User: Desulfoferrodoxin ferrous iron-binding domain-containing protein poses a mixed chemical problem: aromatic side chains lie among acidic and basic ones, across both strands and loops. How can a 63-residue minibinder cover the greasy parts while satisfying the polar ones?

The target sequence is: MQMEKTWICTEDILCGVNEPKDKASPTELEKKHIPVIEAPDRVKKDEPFEVRIEVGKLLAHPNEPGHFIEWIELYCGDTFLGHANFSGGASFPKASFTVKLSHAHGPLKVWDKCNLHGLWETTKEIKVE

The starting binder is: VPPGSIPQRYFDRFYRYYRYRRGYRFGYYLLYRMAQRFLRRYGRYYDSPRDFLRAFLRFLDRL

Predicted starting complex, target first:
């Protein structure tokens, strides 16, 4: 029952999304890539609030043309809220989004991409009241 | 059904194309998840990632 295509991959850091294997004890690689979300736990319906995101906050990530964080994306559940694209070297992998929610249909979700080490995810619960 | 993903080099090229032509309505995460669902349902009909992603683009354009 295995339908393997030569172009479909498994078990590769560049194959799917990464997250810490043990959240209580992340590796150095994981610390460099986990996006850290700073936002209120509770927000008022239809009132703007700030979401701050930084990659490399736990452990500094390289920032050079050949090795850098390419972008950060923010969601609430499946709702796309914003994208920040970075250049290697001068731009720093930190972004702030102003968000206004009528409902929270899931957690805040952040993905980031390292050009060498793939896709990484962090989520944060949020309540709209 | 095999536990597999589209290699990022193919999907990143698709994403850059889609972003320039369609904007950010579906960001990378949503497109990737939709592509994974499309892969599970229809992937066996395509012999290459290029053909698969062209089919996926056509699917997205009909939404």
């Amino acid at each position: 029952m295995q339908m393997e295509k030569t172009w479909i991959c498994t078990e590769d850091i560049l194959c799917g999304v990464n997250e810490p294997k043990d959240k209580a004890s992340p590796t150095e690689l994981e610390k460099k890539h986990i996006p850290v979300i700073e936002a209120p736990d509770r927000v008022k319906k239809d009132e703007p609030f700030e979401v701050r995101i930084e990659v490399g906050k736990l452990l500094a990530h390289p920032n050079e043309p050949g090795h850098f964080i390419e972008w950060i994306e923010l969601y609430c559940g499946d709702t796309f809220l914003g994208h920040a694209n970075f250049s290697g070297g001068a731009s720093f992998p930190k972004a702030s989004f102003t968000v206004k929610l009528s409902h929270a249909h899931g957690p805040l979700k952040v993905w980031d991409k390292c050009n060498l080490h793939g896709l990484w995810e962090t989520t944060k619960e949020i309540k709209v009241e | 059904v095999p536990p597999g993903s589209i290699p990022q080099r193919y999907f990143d090229r698709f994403y850059r194309y889609y972003r320039y032509r369609r904007g950010y309505r579906f960001g990378y995460y949503l497109l990737y998840r939709m592509a994974q669902r499309f892969l599970r349902r229809y992937g066996r009909y395509y012999d290459s990632p290029r053909d698969f992603l062209r089919a996926f683009l056509r699917f997205l354009d009909r939404l």

Advisor: Each variant tests that balance against the reference, the best design so far, with all substitutions made in the binder. Every structure and outcome here is a computed prediction, not a laboratory measurement.

User: Arg33 in helix 2 forms a salt bridge with target Asp78, and Pro49 in helix 3 rests on target Trp7. How does Arg33→Lys + Pro49→Tyr look for binding?

Advisor: Poor; predicted binding deteriorates. Lys33 keeps the salt bridge, but Tyr49 finds no lasting contact. The binder shifts, and its N-terminal loop releases target Cys9 and Cys15. Losing the compact proline against Trp7 may be responsible, though neither substitution is isolated.

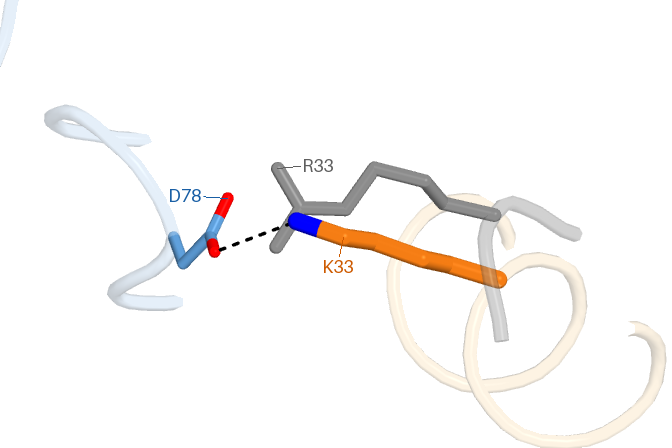
Arg33→Lys is shown near target Asp78, with the old side chain gray, the new one orange and target residues blue. Each close-up shows one of several predicted models, with close polar atoms joined by dashes; the text goes by what most predictions agree on, which may be fewer bonds.

User: Pro3 grazes target Cys9 and Thr10, Ser5 pairs backbones with Cys9 and touches Cys15, and Leu39 lies against target Trp7 and Ile8. Is it correct that Pro3→Met + Ser5→Leu + Leu39→Tyr outperforms the reference?

Advisor: Incorrect; predicted performance is on par. Met3 and Leu5 only brush the target, Tyr39 keeps Trp7 alone, and binder Tyr32 loses its hydrogen bond to target Gly16. The contacts do not explain why these losses are tolerated.

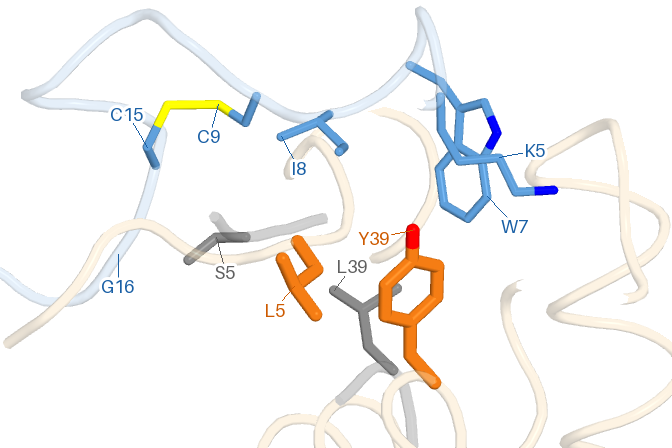
Ser5→Leu + Leu39→Tyr is shown with target Trp7, Ile8, Cys9 and Cys15.

User: Gln8 in helix 1 touches target Leu14 and Leu119 and hydrogen-bonds to the Gly16 backbone. Consider Gln8→Glu + Leu39→Ile, which again alters the contact with target Trp7 and Ile8. Does it raise, lower or preserve binding?

Advisor: It preserves predicted binding. Glu8 keeps Leu14 and forms a salt bridge with target Lys113, while Ile39 retains Trp7. The new charge pair may offset losses, including binder Ser5's hold on the target.

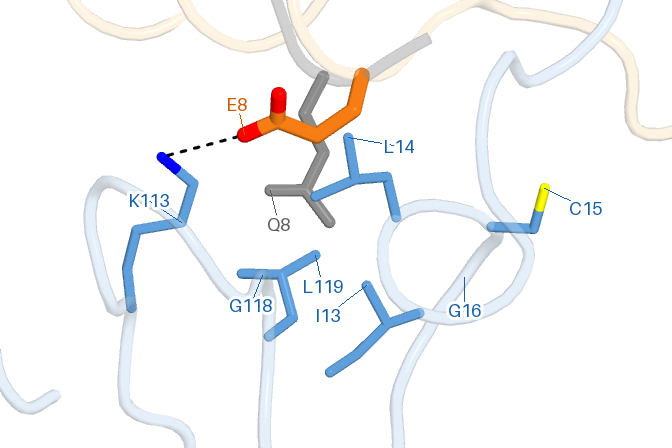
Gln8→Glu is shown with target Leu14, Gly16, Lys113 and Leu119.

User: In helix 2, Tyr28 sits against target Trp71, Trp111 and Leu119. Tyr32 touches Trp111 and, like Gln8, hydrogen-bonds to target Gly16. Statement: Gln8→Phe + Tyr28→Phe + Tyr32→Phe would impair recognition. True?

Advisor: True, recognition is predicted to suffer, and no reliable binding arrangement emerges. Phenylalanine side chains cannot supply either hydrogen bond to Gly16, a plausible cause that this triple change cannot establish.

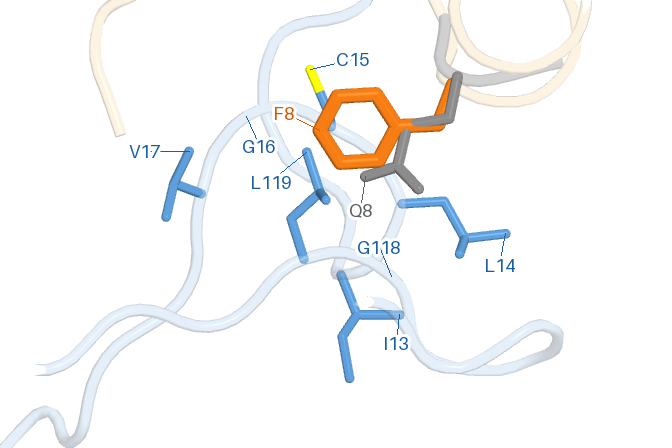
Gln8→Phe is shown with target Leu14, Gly16 and Leu119.

User: Arg25 has no stable contact, while Arg44 and Tyr46 make backbone hydrogen bonds to target Lys5. Evaluate Arg25→Leu + Arg44→Glu + Tyr46→Val: better binder, worse or equivalent?

Advisor: A worse binder in the prediction, with its placement uncertain. Backbone bonds need no particular side chain, so the old contacts explain little; the binder's own shape may be disturbed.

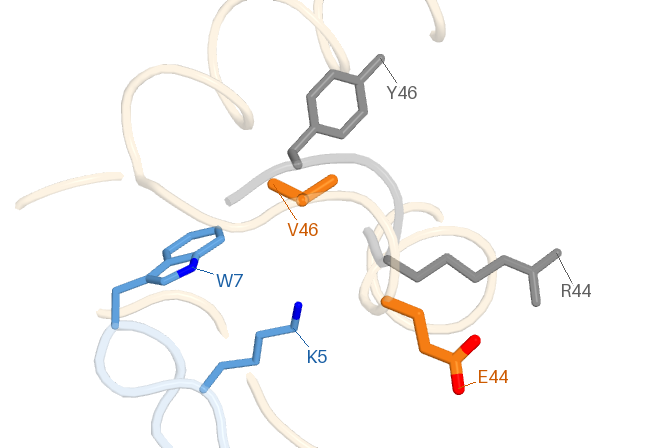
Arg44→Glu + Tyr46→Val is shown near target Lys5 and Trp7.

User: Tyr29 in helix 2 lies against target Tyr75, Lys109 and Trp111, and hydrogen-bonds to Asp78 and Lys109. Gln8 sits by target Leu14, Gly16 and Leu119. Does Gln8→Leu + Tyr29→Arg sacrifice binding strength?

Advisor: No, predicted strength improves, and this becomes the reference. Leu8 gives up the Gly16 bond but meets both target leucines with a matching nonpolar side chain. Arg29 keeps backbone bonds to target Glu73 and Tyr75, lies against Tyr75 and Trp111, and forms a salt bridge with Asp78, despite the like charge of nearby Lys109. Either substitution could supply the gain.

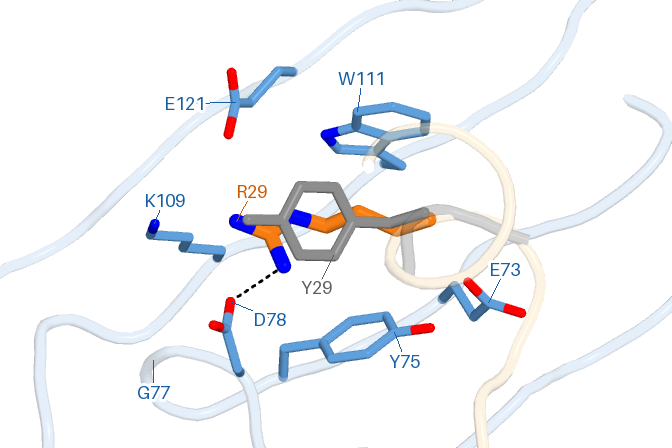
Tyr29→Arg is shown with target Tyr75, Asp78, Lys109 and Trp111.

User: Arg19 in helix 1 just brushes target Asn85. How does Arg19→Asp look?

Advisor: Unremarkable, with predicted binding unchanged, so Arg19 stays. Asp19 has no lasting contact, although binder Tyr24 gains hydrogen bonds to target Glu73 and His83. The position is probably too peripheral for its charge to matter.

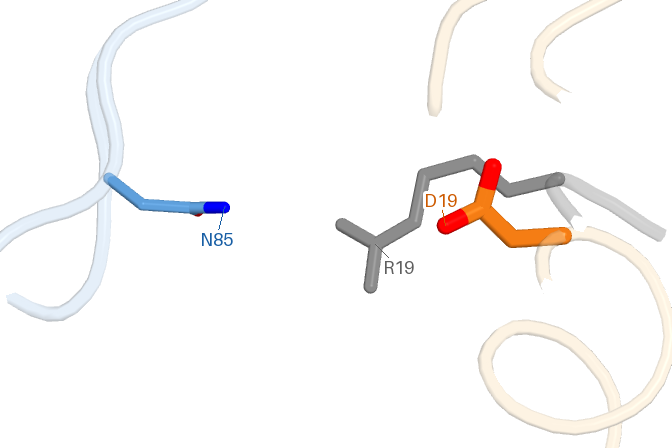
Arg19→Asp is shown near target Asn85.

User: Two loop residues: Pro7 rests on target Trp7 and Cys9, and Phe26 makes a backbone bond to target Tyr75. Is it correct that Pro7→Tyr + Phe26→Leu outperforms the reference?

Advisor: Incorrect; it is predicted to underperform. Leu26 keeps the backbone bond, but Tyr7 holds only Trp7. Binder Ser5 releases target Cys9 and Cys15, and Leu8 leaves target Leu119. Tyrosine may unseat this loop, though Leu26 could contribute.

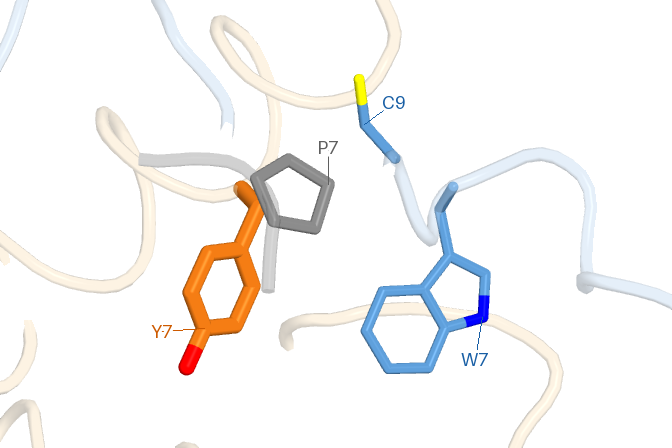
Pro7→Tyr is shown with target Trp7 and Cys9.

User: Consider Arg29→His, where arginine pairs with target Asp78 and makes backbone bonds to Glu73 and Tyr75. Does it raise, lower or preserve binding?

Advisor: It lowers predicted binding sharply. His29 touches target Tyr75, Lys109 and Trp111, but loses the salt bridge and the backbone bond to Tyr75. Arginine and the original tyrosine both reach Asp78; the shorter, mostly neutral histidine apparently cannot.

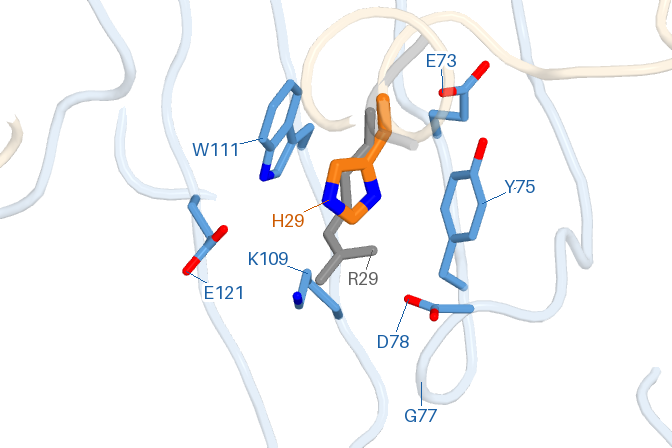
Arg29→His is shown with target Glu73, Tyr75, Asp78 and Trp111.

User: Ser5 holds target Cys9 and Cys15, Leu8 meets target Leu14 and Leu119, and Tyr28 covers target Trp71, Trp111 and Leu119. Statement: Ser5→Asn + Leu8→Glu + Tyr28→Asn would impair recognition. True?

Advisor: True, predicted recognition is severely impaired, with no dependable placement. Glu8 was tolerated in an earlier combination, so removing the ring that covers the tryptophans is a reasonable suspect, though unproven.

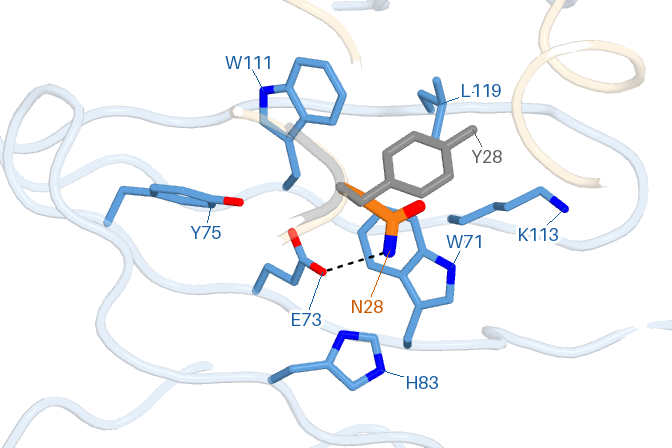
Tyr28→Asn is shown with target Trp71, Trp111 and Leu119.

User: Ser5 pairs backbones with target Cys9, Tyr15 grazes target Glu73 and His83, and Tyr46 makes a backbone bond to target Trp7. Evaluate Ser5→Phe + Tyr15→His + Tyr46→Ile: better, worse or equivalent?

Advisor: A worse binder, as modelled. Phe5 touches target Cys15 and Gly16 without the Cys9 pairing, His15 makes no stable contact, and Ile46 trades its bond for packing on Trp7. Binder Asp12 and Leu39 also lose packing. Several small losses may add up.

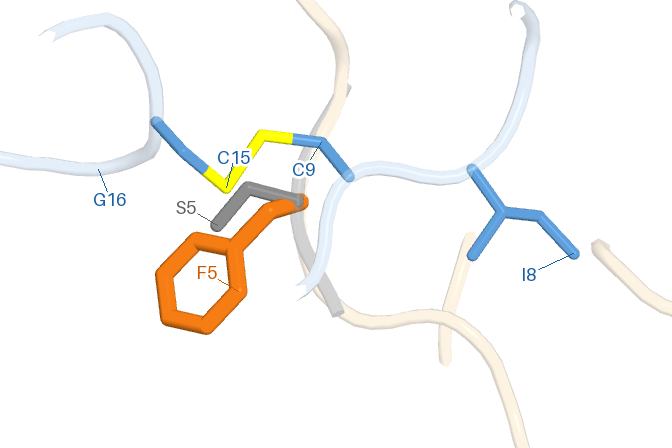
Ser5→Phe is shown with target Cys9, Cys15 and Gly16.

User: Leu8 touches target Leu14 and Leu119, and the loop residue Asp47 forms a salt bridge with target Lys5. Does Leu8→Gln + Asp47→Leu sacrifice binding strength?

Advisor: Yes, predicted strength falls. Gln8 keeps both leucines and regains the Gly16 bond, while Leu47 merely skims target Trp7. The lost charge pair, a more polar residue between the leucines, or both could account for it.

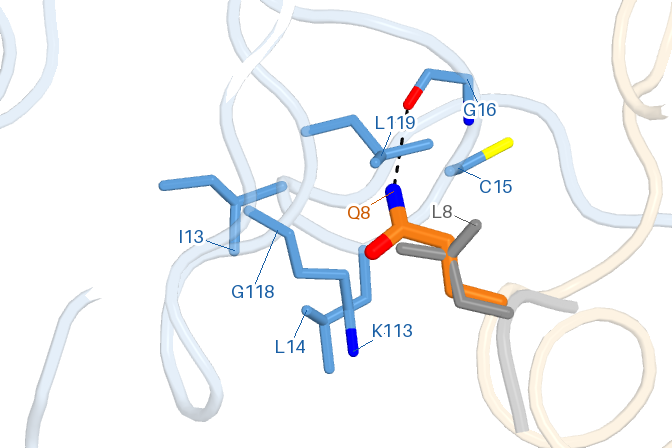
Leu8→Gln is shown with target Leu14, Gly16 and Leu119.

User: With Leu8 against the target leucines, Arg29 paired with target Asp78 and Asp47 with target Lys5, how does Leu8→Ile + Arg29→Phe + Asp47→Asn look?

Advisor: Poor; predicted binding deteriorates. Ile8 keeps both leucines and pairs backbones with Leu14. Phe29 retains the aromatic packing and backbone bonds but offers Asp78 nothing, while Asn47 only hydrogen-bonds to Lys5. Losing both salt bridges is a likely cause.

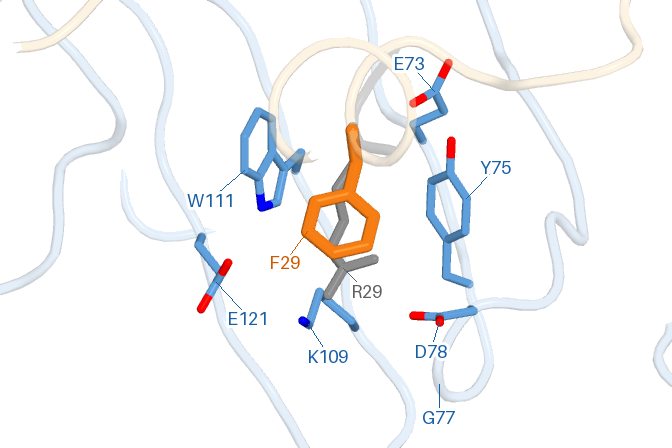
Arg29→Phe is shown with target Tyr75, Asp78, Lys109 and Trp111.

User: Leu30 in helix 2 lies against target Tyr75 and Asp78, with a backbone bond to Tyr75. Is it correct that Leu30→Thr outperforms the reference?

Advisor: Correct; it is predicted to do better and becomes the reference. Thr30 keeps the backbone bond and adds a side-chain hydrogen bond to Tyr75. A small hydroxyl-bearing residue probably suits this polar spot better than leucine pressed against a carboxylate.

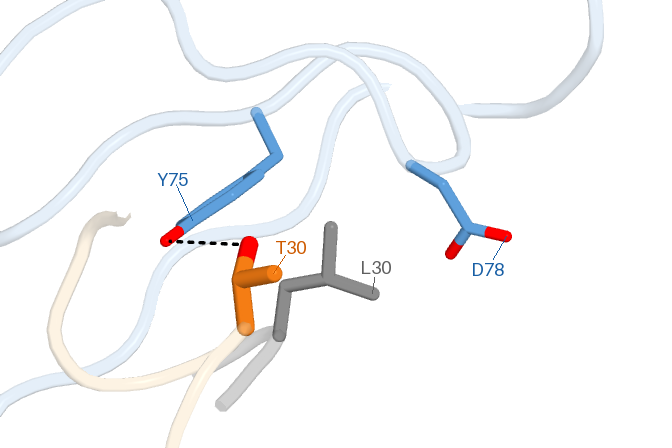
Leu30→Thr is shown with target Tyr75 and Asp78.

User: Gly4 skims target Ile8, Cys9 and Thr10, and Pro7 rests on target Trp7 and Cys9. Binder Asp12 pairs with target Lys113, close to Glu70. Consider Gly4→Pro + Pro7→His + Asp12→Glu. Does it raise, lower or preserve binding?

Advisor: It raises predicted binding, and all three substitutions carry forward. Pro4 settles on Thr10. His7 keeps the old contacts, adds target Leu14 and pairs backbones with Trp7, perhaps because it has the amide hydrogen that proline lacks. Glu12 retains the salt bridge. Binder Ile6 and Tyr10 now touch Trp7, and Leu8 pairs backbones with Leu14. The loop seems better seated, but the credit cannot be divided.

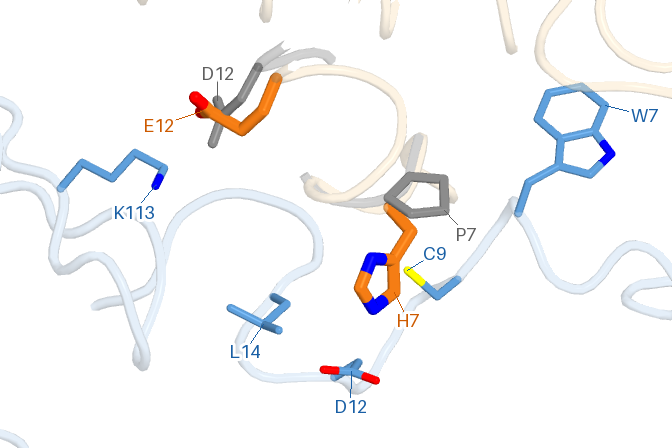
Pro7→His + Asp12→Glu is shown with target Trp7, Cys9, Leu14 and Lys113.

User: Glu12 lies against target Lys113 in a salt bridge, and Arg33 now rests on target Trp111. Statement: Glu12→Asp + Arg33→Leu would impair recognition. True?

Advisor: True, predicted recognition drops steeply. Asp12 keeps the salt bridge without the packing, and Leu33 hardly reaches Trp111. The binder shifts, pulling Pro4 off target Thr10 and Ser5 off target Cys9 and Cys15. Either substitution might trigger the move.

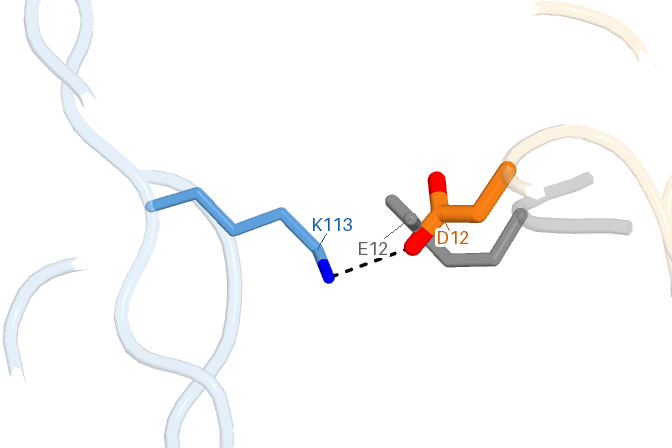
Glu12→Asp is shown with target Lys113.

User: Evaluate Arg33→Leu alone, replacing that arginine against target Trp111: better, worse or equivalent?

Advisor: Equivalent in the prediction, so Arg33 stays. Leucine packs against Trp111 too, suggesting the charge is dispensable. That points to Glu12→Asp, alone or together with Leu33, for the previous drop. Aspartate served in earlier references, so glutamate's extra reach may matter specifically with the reseated loop.

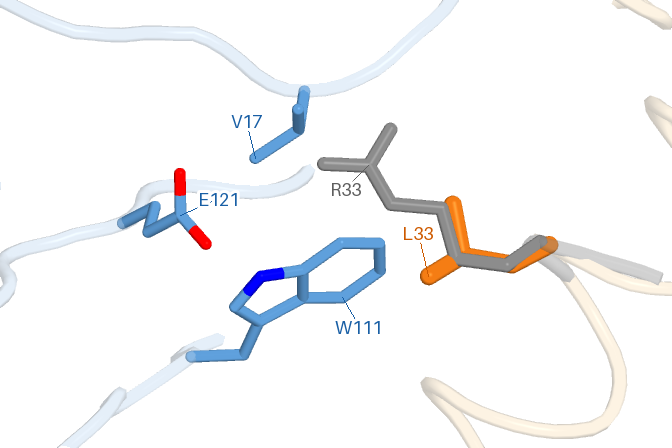
Arg33→Leu is shown with target Val17, Trp111 and Glu121.

User: Tyr17 in helix 1 has no lasting target contact. Does Tyr17→Asp sacrifice binding strength?

Advisor: No, predicted strength is preserved, and the reference stands. Asp17 also stays clear of the target, which probably explains the tolerance.

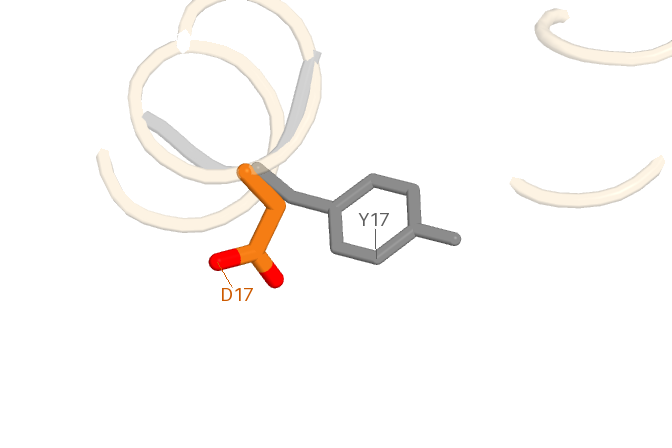
Tyr17→Asp is shown with no target residue near enough to draw.

User: Which design is best overall, and what does this target want?

Advisor: The best carries Gly4→Pro + Pro7→His + Gln8→Leu + Asp12→Glu + Tyr29→Arg + Leu30→Thr. It is predicted to bind far better than the start, with a confidently modelled interface.

Its sequence is: VPPPSIHLRYFERFYRYYRYRRGYRFGYRTLYRMAQRFLRRYGRYYDSPRDFLRAFLRFLDRL

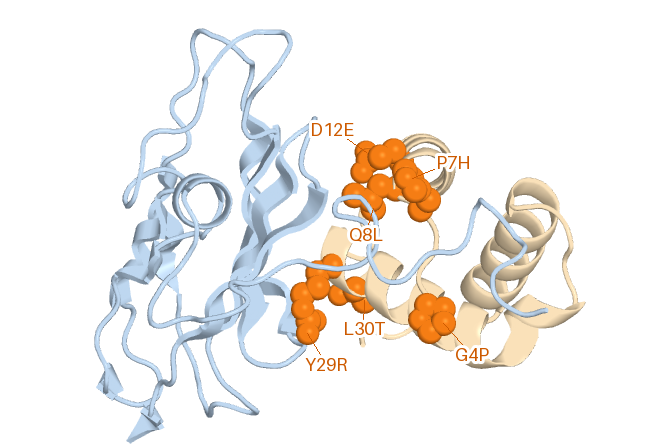
The final complex is shown with the target pale blue, the binder pale orange and side chains that differ from the start as orange spheres.

The predictions favor a binder anchored on both the target's strands and its loops. On the strands, single substitutions support a long side chain at position 29 that reaches target Asp78, with arginine the best tried, and a small hydrogen-bonding threonine at 30 for target Tyr75. Binder Tyr28 and Tyr32 cover target Trp71, Trp111 and Leu119, although their importance is inferred from combined changes.

Along the loops, the favored arrangement has Pro4 against target Thr10, with Ser5, His7 and nonpolar Leu8 pairing backbones with target Cys9, Trp7 and Leu14. Glu12 reaches target Lys113, and binder Leu39, Tyr46, Pro49 and Phe52 surround target Trp7.

Positions 17, 19 and 33 tolerate the changes tried singly. The predictions argue against histidine at 29 and, less certainly, against shortening Glu12 in this design, replacing Tyr28 or Asp47, or putting phenylalanine at 5 or tyrosine at 7 or 49.